A histidine on one of the target's helices sits where the three binding loops of a nanobody converge. The target is an excisionase from the Terrabacteria group. Every structure and binding effect described here is computed, and none has been measured.

Target sequence: MSIFVNDTLLTREEAAAKLAVSTQRVSALCSNHLLTTYTFGSRKILISLDSVNRYKQQNSKSGRAYAPLLAFATLFMLSGCEVSWINRQQKYRIEEYLQSITPQELVNRSKNRAKTMEYWCRKSRLVGLSKHLILSAATGNMHSQFQLIKTDKIEGYVSSNNLEDLINEFHLKDKEDGVDSSIINVKLRVIEDYKVFDFIRQNVSSRITEETRATSTKSFMPIAVCAADLAESLDVRERQAGLSKLSELLTKYNLTK

Starting nanobody: QVQLQESGGGLVQAGGSLRLSCAASGGILSIAYMGWFRQAPGKEREFVAASRRLGPDTYYADSVRGRFTISRDNAKNTVYLEMNSLKPEDTAVYYCAALENAYLKVNVPGNYNFWGQGTQVTVSS

This is the structural model for those sequences.
Amino acid sequence: MSIFVNDTLLTREEAAAKLAVSTQRVSALCSNHLLTTYTFGSRKILISLDSVNRYKQQNSKSGRAYAPLLAFATLFMLSGCEVSWINRQQKYRIEEYLQSITPQELVNRSKNRAKTMEYWCRKSRLVGLSKHLILSAATGNMHSQFQLIKTDKIEGYVSSNNLEDLINEFHLKDKEDGVDSSIINVKLRVIEDYKVFDFIRQNVSSRITEETRATSTKSFMPIAVCAADLAESLDVRERQAGLSKLSELLTKYNLTK
Amino acid sequence: QVQLQESGGGLVQAGGSLRLSCAASGGILSIAYMGWFRQAPGKEREFVAASRRLGPDTYYADSVRGRFTISRDNAKNTVYLEMNSLKPEDTAVYYCAALENAYLKVNVPGNYNFWGQGTQVTVSS
């Protein structure tokens, strides 16, 4: 026992209390390297208080998260996309926030844009399912822009109005159907308000028509939306790829403004 | 590969009604919309109506809104176009079409991946 640490160390229960989460969630944060741990003896794992405080600061709201329309507007603007659903004052305020916001703050501010549902789907149906989604980076031709290994998983956006029909047609199964998290291969990001979905859909459709019409058979979200989606992953490589892309986009955006 | 078969065309007097059917077969899981276009002699193919296959969304050209109704029977993979209050200017070959992208514009013919052979609708004065 010669290791000296300059940090207050917490048990898993103490970290859970400070973060207001379950001990299971704390264990997931540790295994995904979001919290710093020290091993003492063969079994005792303690957690750095400094890492808990940094995580809490980086992931706490200093104000309310954006409503869905503003969250998408911010991510679309960062992607260089036109945003037709906000007024000039809202656009100016978003431009000001983008000048100083960190990648993690942007992810936290935009976290309410959709509700995430996870499913298993038979592999033979995934191509068909992808035609009904506005796809995110975890599955599409954008995975190379994030330096990620291609997988058989798909992630994408849908309106709540279409969710039940998709579940029935594609036989989507979730944890209430006994599906283990290890075989999940579909992540649906559900937009509950059709007005919000319709604004997003129209702007994605118009942009694809102008830029990629000749060859595209799939629709993808703008790159900052895809990056924010990756930054919410529990997979450390996906999360870092998403945060790194957001950092790149923020730097580029602020050099041109 | 998706195959589309139209039926129900014919000759009808102005003010009359017709019902078109379009049955889809093959790889239907990828079909997001089924719809109808029409082409009169010497004119470009124009949008008539479309229905989302998995969801409630329907779309109509302004020229047919209120007179035509699109509906579907997903158990039969069939879309219907009920055409009421027909006018001579509705005379055209009507084509069924399928679109494999839920987020492309439904009123652009170039976005559609599969087309039927067409069925003639003739409205006499």

Numbering runs sequentially along each chain, without an antibody numbering scheme. The histidine is target H132, initially touched by binder L29 in CDR1, L54 in CDR2, and A102 and Y103 in CDR3. Each candidate is made by mutating the incumbent, the best binder so far.

Q: Tell me if L54I, in CDR2, compromises binding.

A: Yes, predicted binding is compromised, so leucine stays. Leucine rests against target H132, D165, E169 and F170, and its backbone hydrogen-bonds to N162. Isoleucine keeps that packing and adds target L166, but both it and binder R52 lose their bonds to N162. Branching closer to the backbone may shift the loop.

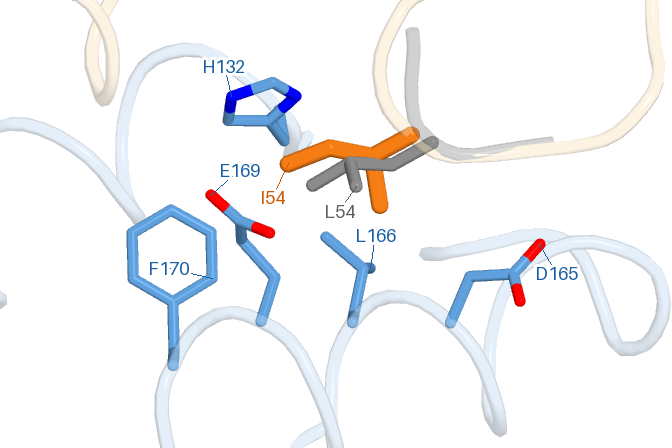
L54I beside target H132, D165, L166, E169 and F170, with the old side chain gray, the new one orange and the target blue. Each close-up shows one of several predicted models, with close polar atoms joined by dashes; the text follows the consensus of the predictions, so the two can differ.

Q: Does I31V, in CDR1, push affinity up or down?

A: Up, by prediction, and this candidate becomes the incumbent. Either side chain only grazes target H132, while elsewhere binder D57 gains contact with target Y194. The local contacts do not explain the improvement.

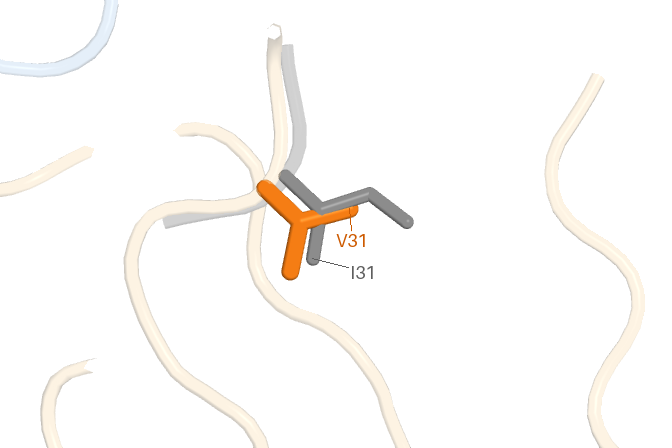
I31V, with no target residue near enough to be drawn.

Q: Can R52Y, in CDR2, out-bind the incumbent?

A: No, it is predicted to fall far short. Arginine hydrogen-bonds to target N162 and the backbone of H132. Tyrosine bonds to and leans on H132 but misses N162, and binder L54 loses its hold on target N162, D165 and L166. The rigid ring may displace CDR2, a cost that new CDR3 contacts, including a salt bridge from E100 to target K131, apparently cannot repay.

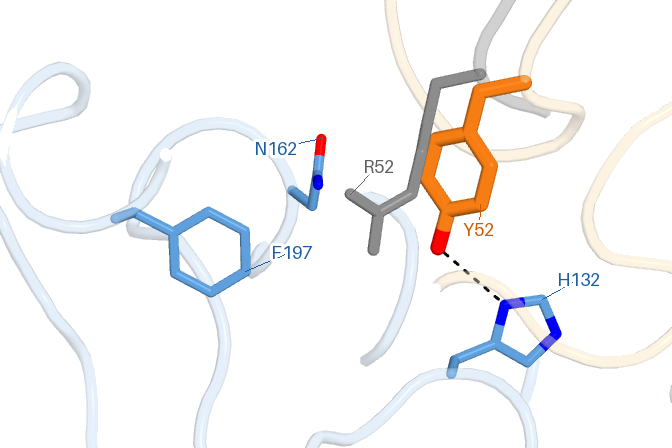
R52Y with target H132, N162 and F197.

Q: Good or bad for binding: L54H?

A: Very bad, in the model. Histidine keeps the backbone bond to target N162 and adds a hydrogen bond to E169, but gives up leucine's packing against H132. A flat, polar ring seems a poor substitute for an aliphatic side chain here.

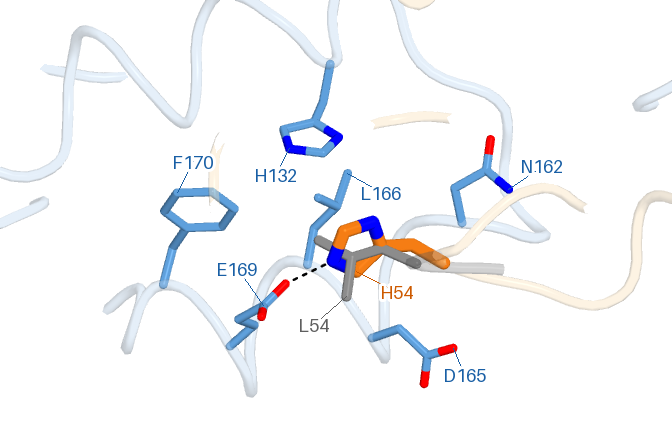
L54H among target H132, N162, D165, L166, E169 and F170.

Q: Tell me whether N101L, in CDR3, weakens binding.

A: Yes, the computed binding is weaker. Asparagine hydrogen-bonds to target S219 and the backbone of T217. Leucine's side chain cannot make such bonds and lies against target K131 instead, while binder Y103 loses touch with S219. The amide probably tethers CDR3 to this target loop.

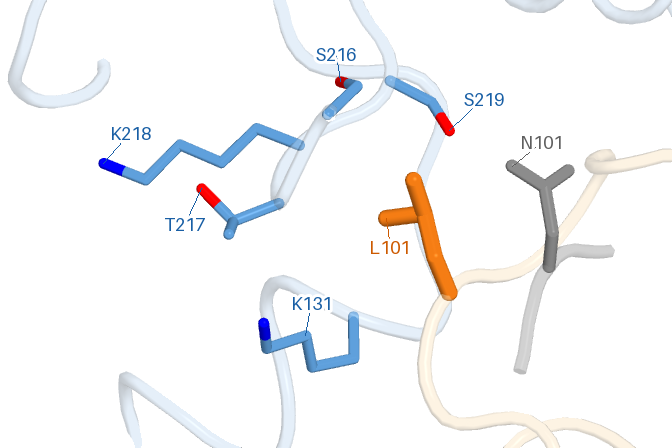
N101L with target K131, T217, K218 and S219.

Q: Which way do Y59H in CDR2 and L104F in CDR3 together move affinity?

A: Neither way, the prediction suggests, and neither mutation is kept. Histidine loses tyrosine's hydrogen bond to target R201. Phenylalanine reaches target I208, R213 and T217, where leucine merely brushed R201. A loss and a gain may cancel, but the pair cannot show that.

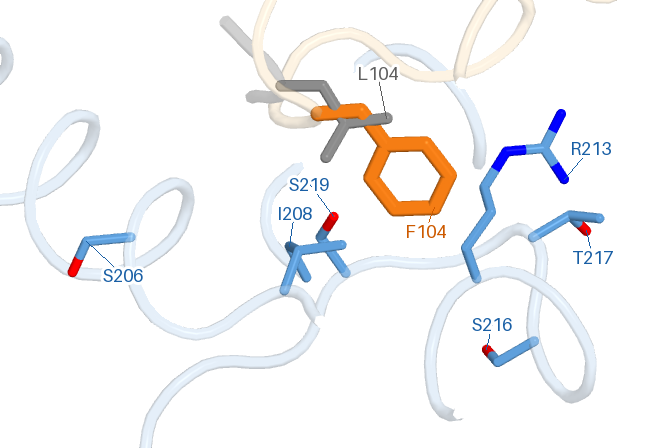
L104F with target I208, R213, T217 and S219.

Q: Can the L54R candidate bind more tightly than the incumbent?

A: No, it is expected to bind far worse. Leucine fits against target H132, D165, L166 and E169, whereas the arginine candidate cannot be placed reliably, so its contacts are unknown. The nearby acids might seem to invite a positive charge, but arginine may be too long and polar for the space.

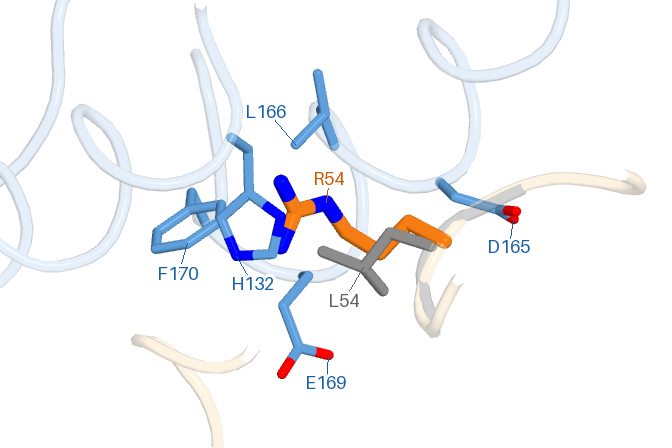
L54R laid onto the earlier design's pose, with target H132, D165, L166, E169 and F170.

Q: Good or bad for binding: R52I with R53Y, both in CDR2?

A: Bad by a wide predicted margin, with no trustworthy binding arrangement. The incumbent's R52 hydrogen-bonds to target H132 and N162, and its R53 forms a salt bridge with target E169. Removing the arginines plausibly strips CDR2 of polar anchors, though neither mutation can be blamed alone.

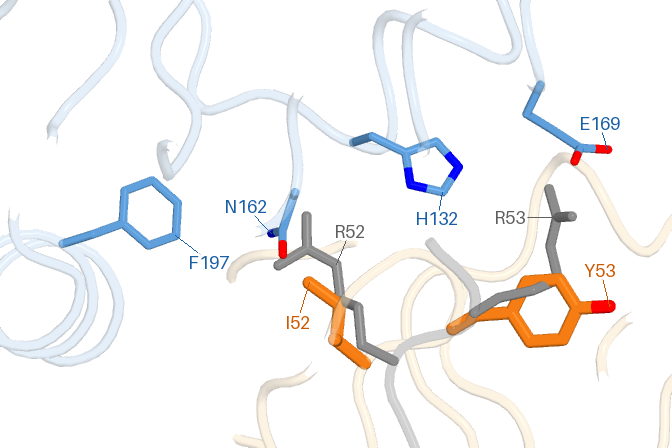
R52I and R53Y with target H132, N162, E169 and F197.

Q: Tell me if Y33D, in CDR1, harms binding.

A: Yes, severely, according to the model, which settles on no convincing complex. Tyrosine only skims target R201, so its direct contacts do not explain the loss. The ring might support the binder's own loops.

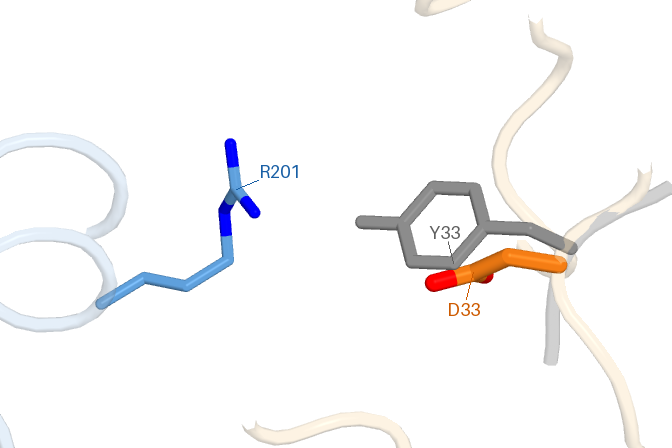
Y33D laid onto the earlier design's pose, beside target R201.

Q: I'd welcome your opinion on whether Y103D, in CDR3, raises or lowers affinity.

A: Neither, it seems: predicted affinity is about level, and tyrosine stays. In the incumbent, tyrosine rests on target S219. Aspartate touches target V204 and S219, hydrogen-bonds with S205 and S219, and forms a salt bridge with K218. Binder R52, however, loses its bond to target N162 and sits near the like charge of R201, perhaps offsetting those gains.

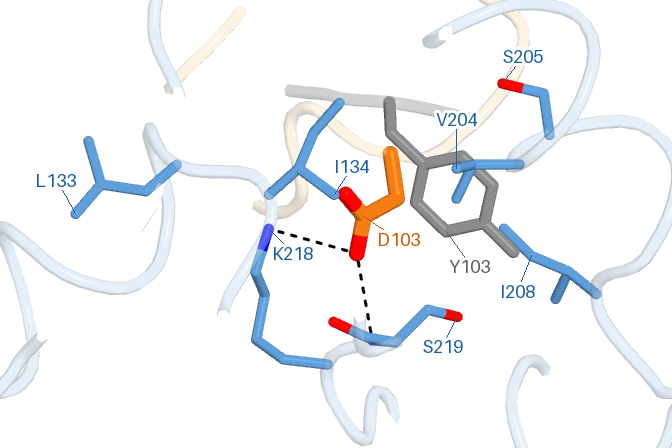
Y103D with target V204, S205, K218 and S219.

Q: Can A32V, in CDR1, out-bind the incumbent?

A: Yes, it is predicted to, and the mutation is carried forward alongside I31V. Alanine hardly reaches target K131 and H132, while valine sits against both, probably filling a small gap. Binder A102 also gains contact with target L133, although L54 and D57 lose theirs with target L166 and Y194, respectively.

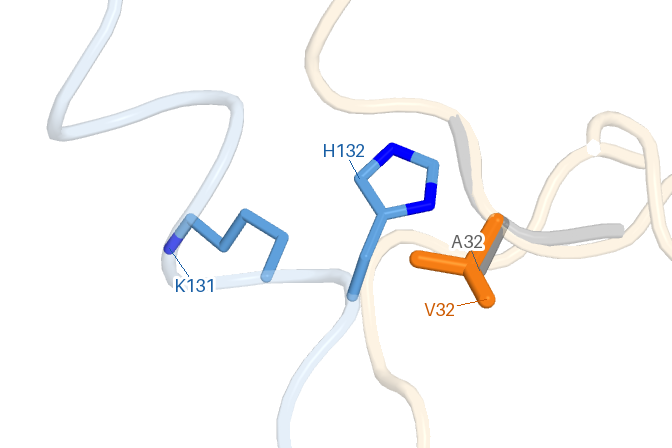
A32V beside target K131 and H132.

Q: Good or bad for binding: A102L with Y103F, both in CDR3?

A: Good, as computed, and both join the incumbent. Leucine trades alanine's backbone bond to target K131 for one to R201, and its packing shifts from H132 and L133 to L133 and R201. Phenylalanine retains tyrosine's current contacts with target V204, I208 and S219, adding I134, R201 and S205, with a backbone bond to the last. Fuller nonpolar packing may outweigh binder R52's lost bond to target H132, but the credit belongs to the pair.

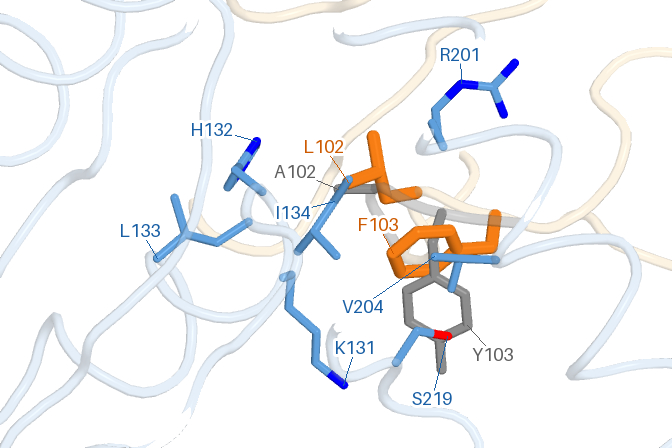
A102L and Y103F with target K131, L133, I134, R201, V204 and S219.

Q: Tell me whether L54A compromises binding.

A: Yes, modelled binding drops. In this incumbent, leucine touches target H132, D165, L166, E169 and F170. Alanine preserves the backbone bond to N162 but reaches only D165 and L166, presumably leaving the pocket underfilled.

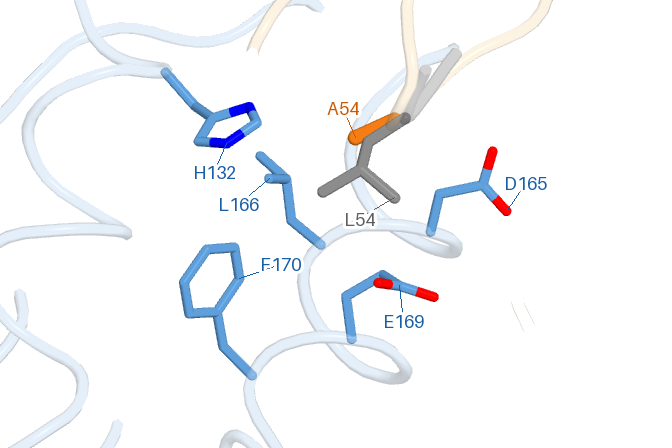
L54A with target H132, D165, L166, E169 and F170.

Q: Do L102Y and F103G together send affinity up or down?

A: Sharply down, in the prediction. Tyrosine keeps leucine's contacts and extends to others, including target H132, I134 and F197. Glycine retains the backbone bond to target S205 but none of phenylalanine's packing. Binder L29 also leaves target R125, and framework R72 loses its salt bridge to target D165. A vacated surface and a looser loop could be responsible, as could crowding by tyrosine.

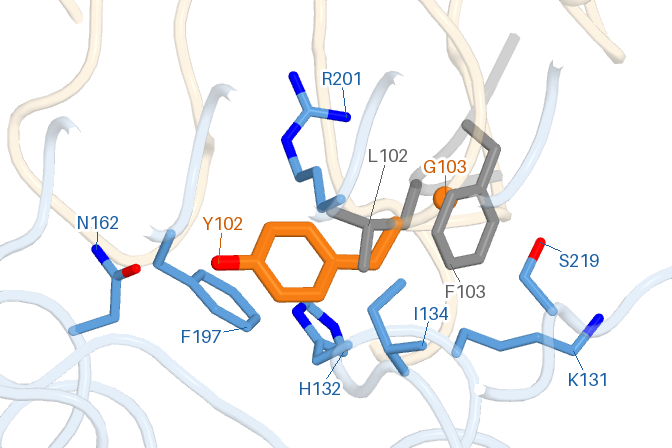
L102Y and F103G with target H132, I134, F197, R201 and S219.

Q: Can L29F, in CDR1, out-bind the incumbent?

A: No, the prediction is a tie, and leucine stays. Both residues lie against target R125, E169 and F170 and make a backbone hydrogen bond to H132. Binder R52 regains its bond to the H132 backbone, with no evident net benefit.

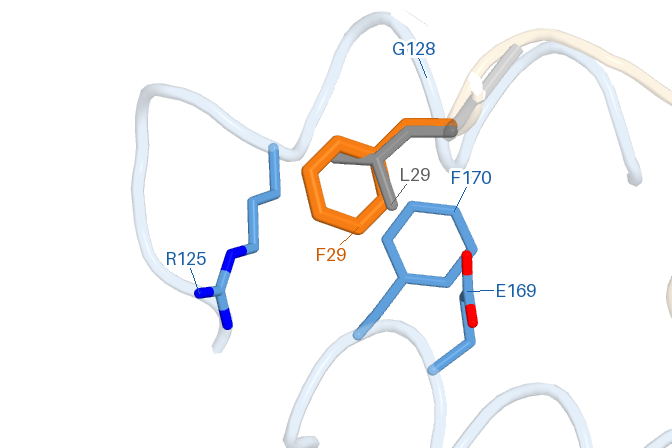
L29F with target R125, G128, E169 and F170.

The best design overall carries I31V, A32V, A102L and Y103F. It is predicted to bind far better than the starting nanobody, and its interface is modelled with confidence.

Final sequence: QVQLQESGGGLVQAGGSLRLSCAASGGILSVVYMGWFRQAPGKEREFVAASRRLGPDTYYADSVRGRFTISRDNAKNTVYLEMNSLKPEDTAVYYCAALENLFLKVNVPGNYNFWGQGTQVTVSS

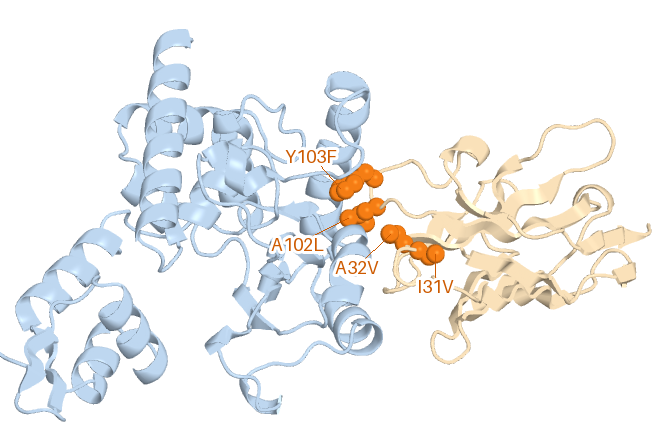
The whole final complex, with the target pale blue, the binder pale orange and side chains that differ from the start as orange spheres.

Against this target, the predictions favor well-fitted nonpolar side chains around H132. That means valine at binder position 32, leucine or phenylalanine at 29, and leucine at 54, where isoleucine, alanine and especially histidine and arginine do worse. Valine is also preferred at 31, for unclear reasons. In CDR3, they favor L102 and F103 together, covering target L133, I134 and the helix from R201 to I208, although aspartate can match tyrosine at binder position 103.

Around that packing, the predictions favor keeping the polar links from binder R52 to target N162, from binder R53 and R72 to target E169 and D165, and, as seen in an earlier incumbent, from binder N101 to the target's S219 loop. R53 is never changed alone, and R72 is untested. The mutations to avoid are tyrosine at 52, replacing R52 and R53 with isoleucine and tyrosine, aspartate at 33, leucine at 101, and tyrosine at 102 paired with glycine at 103.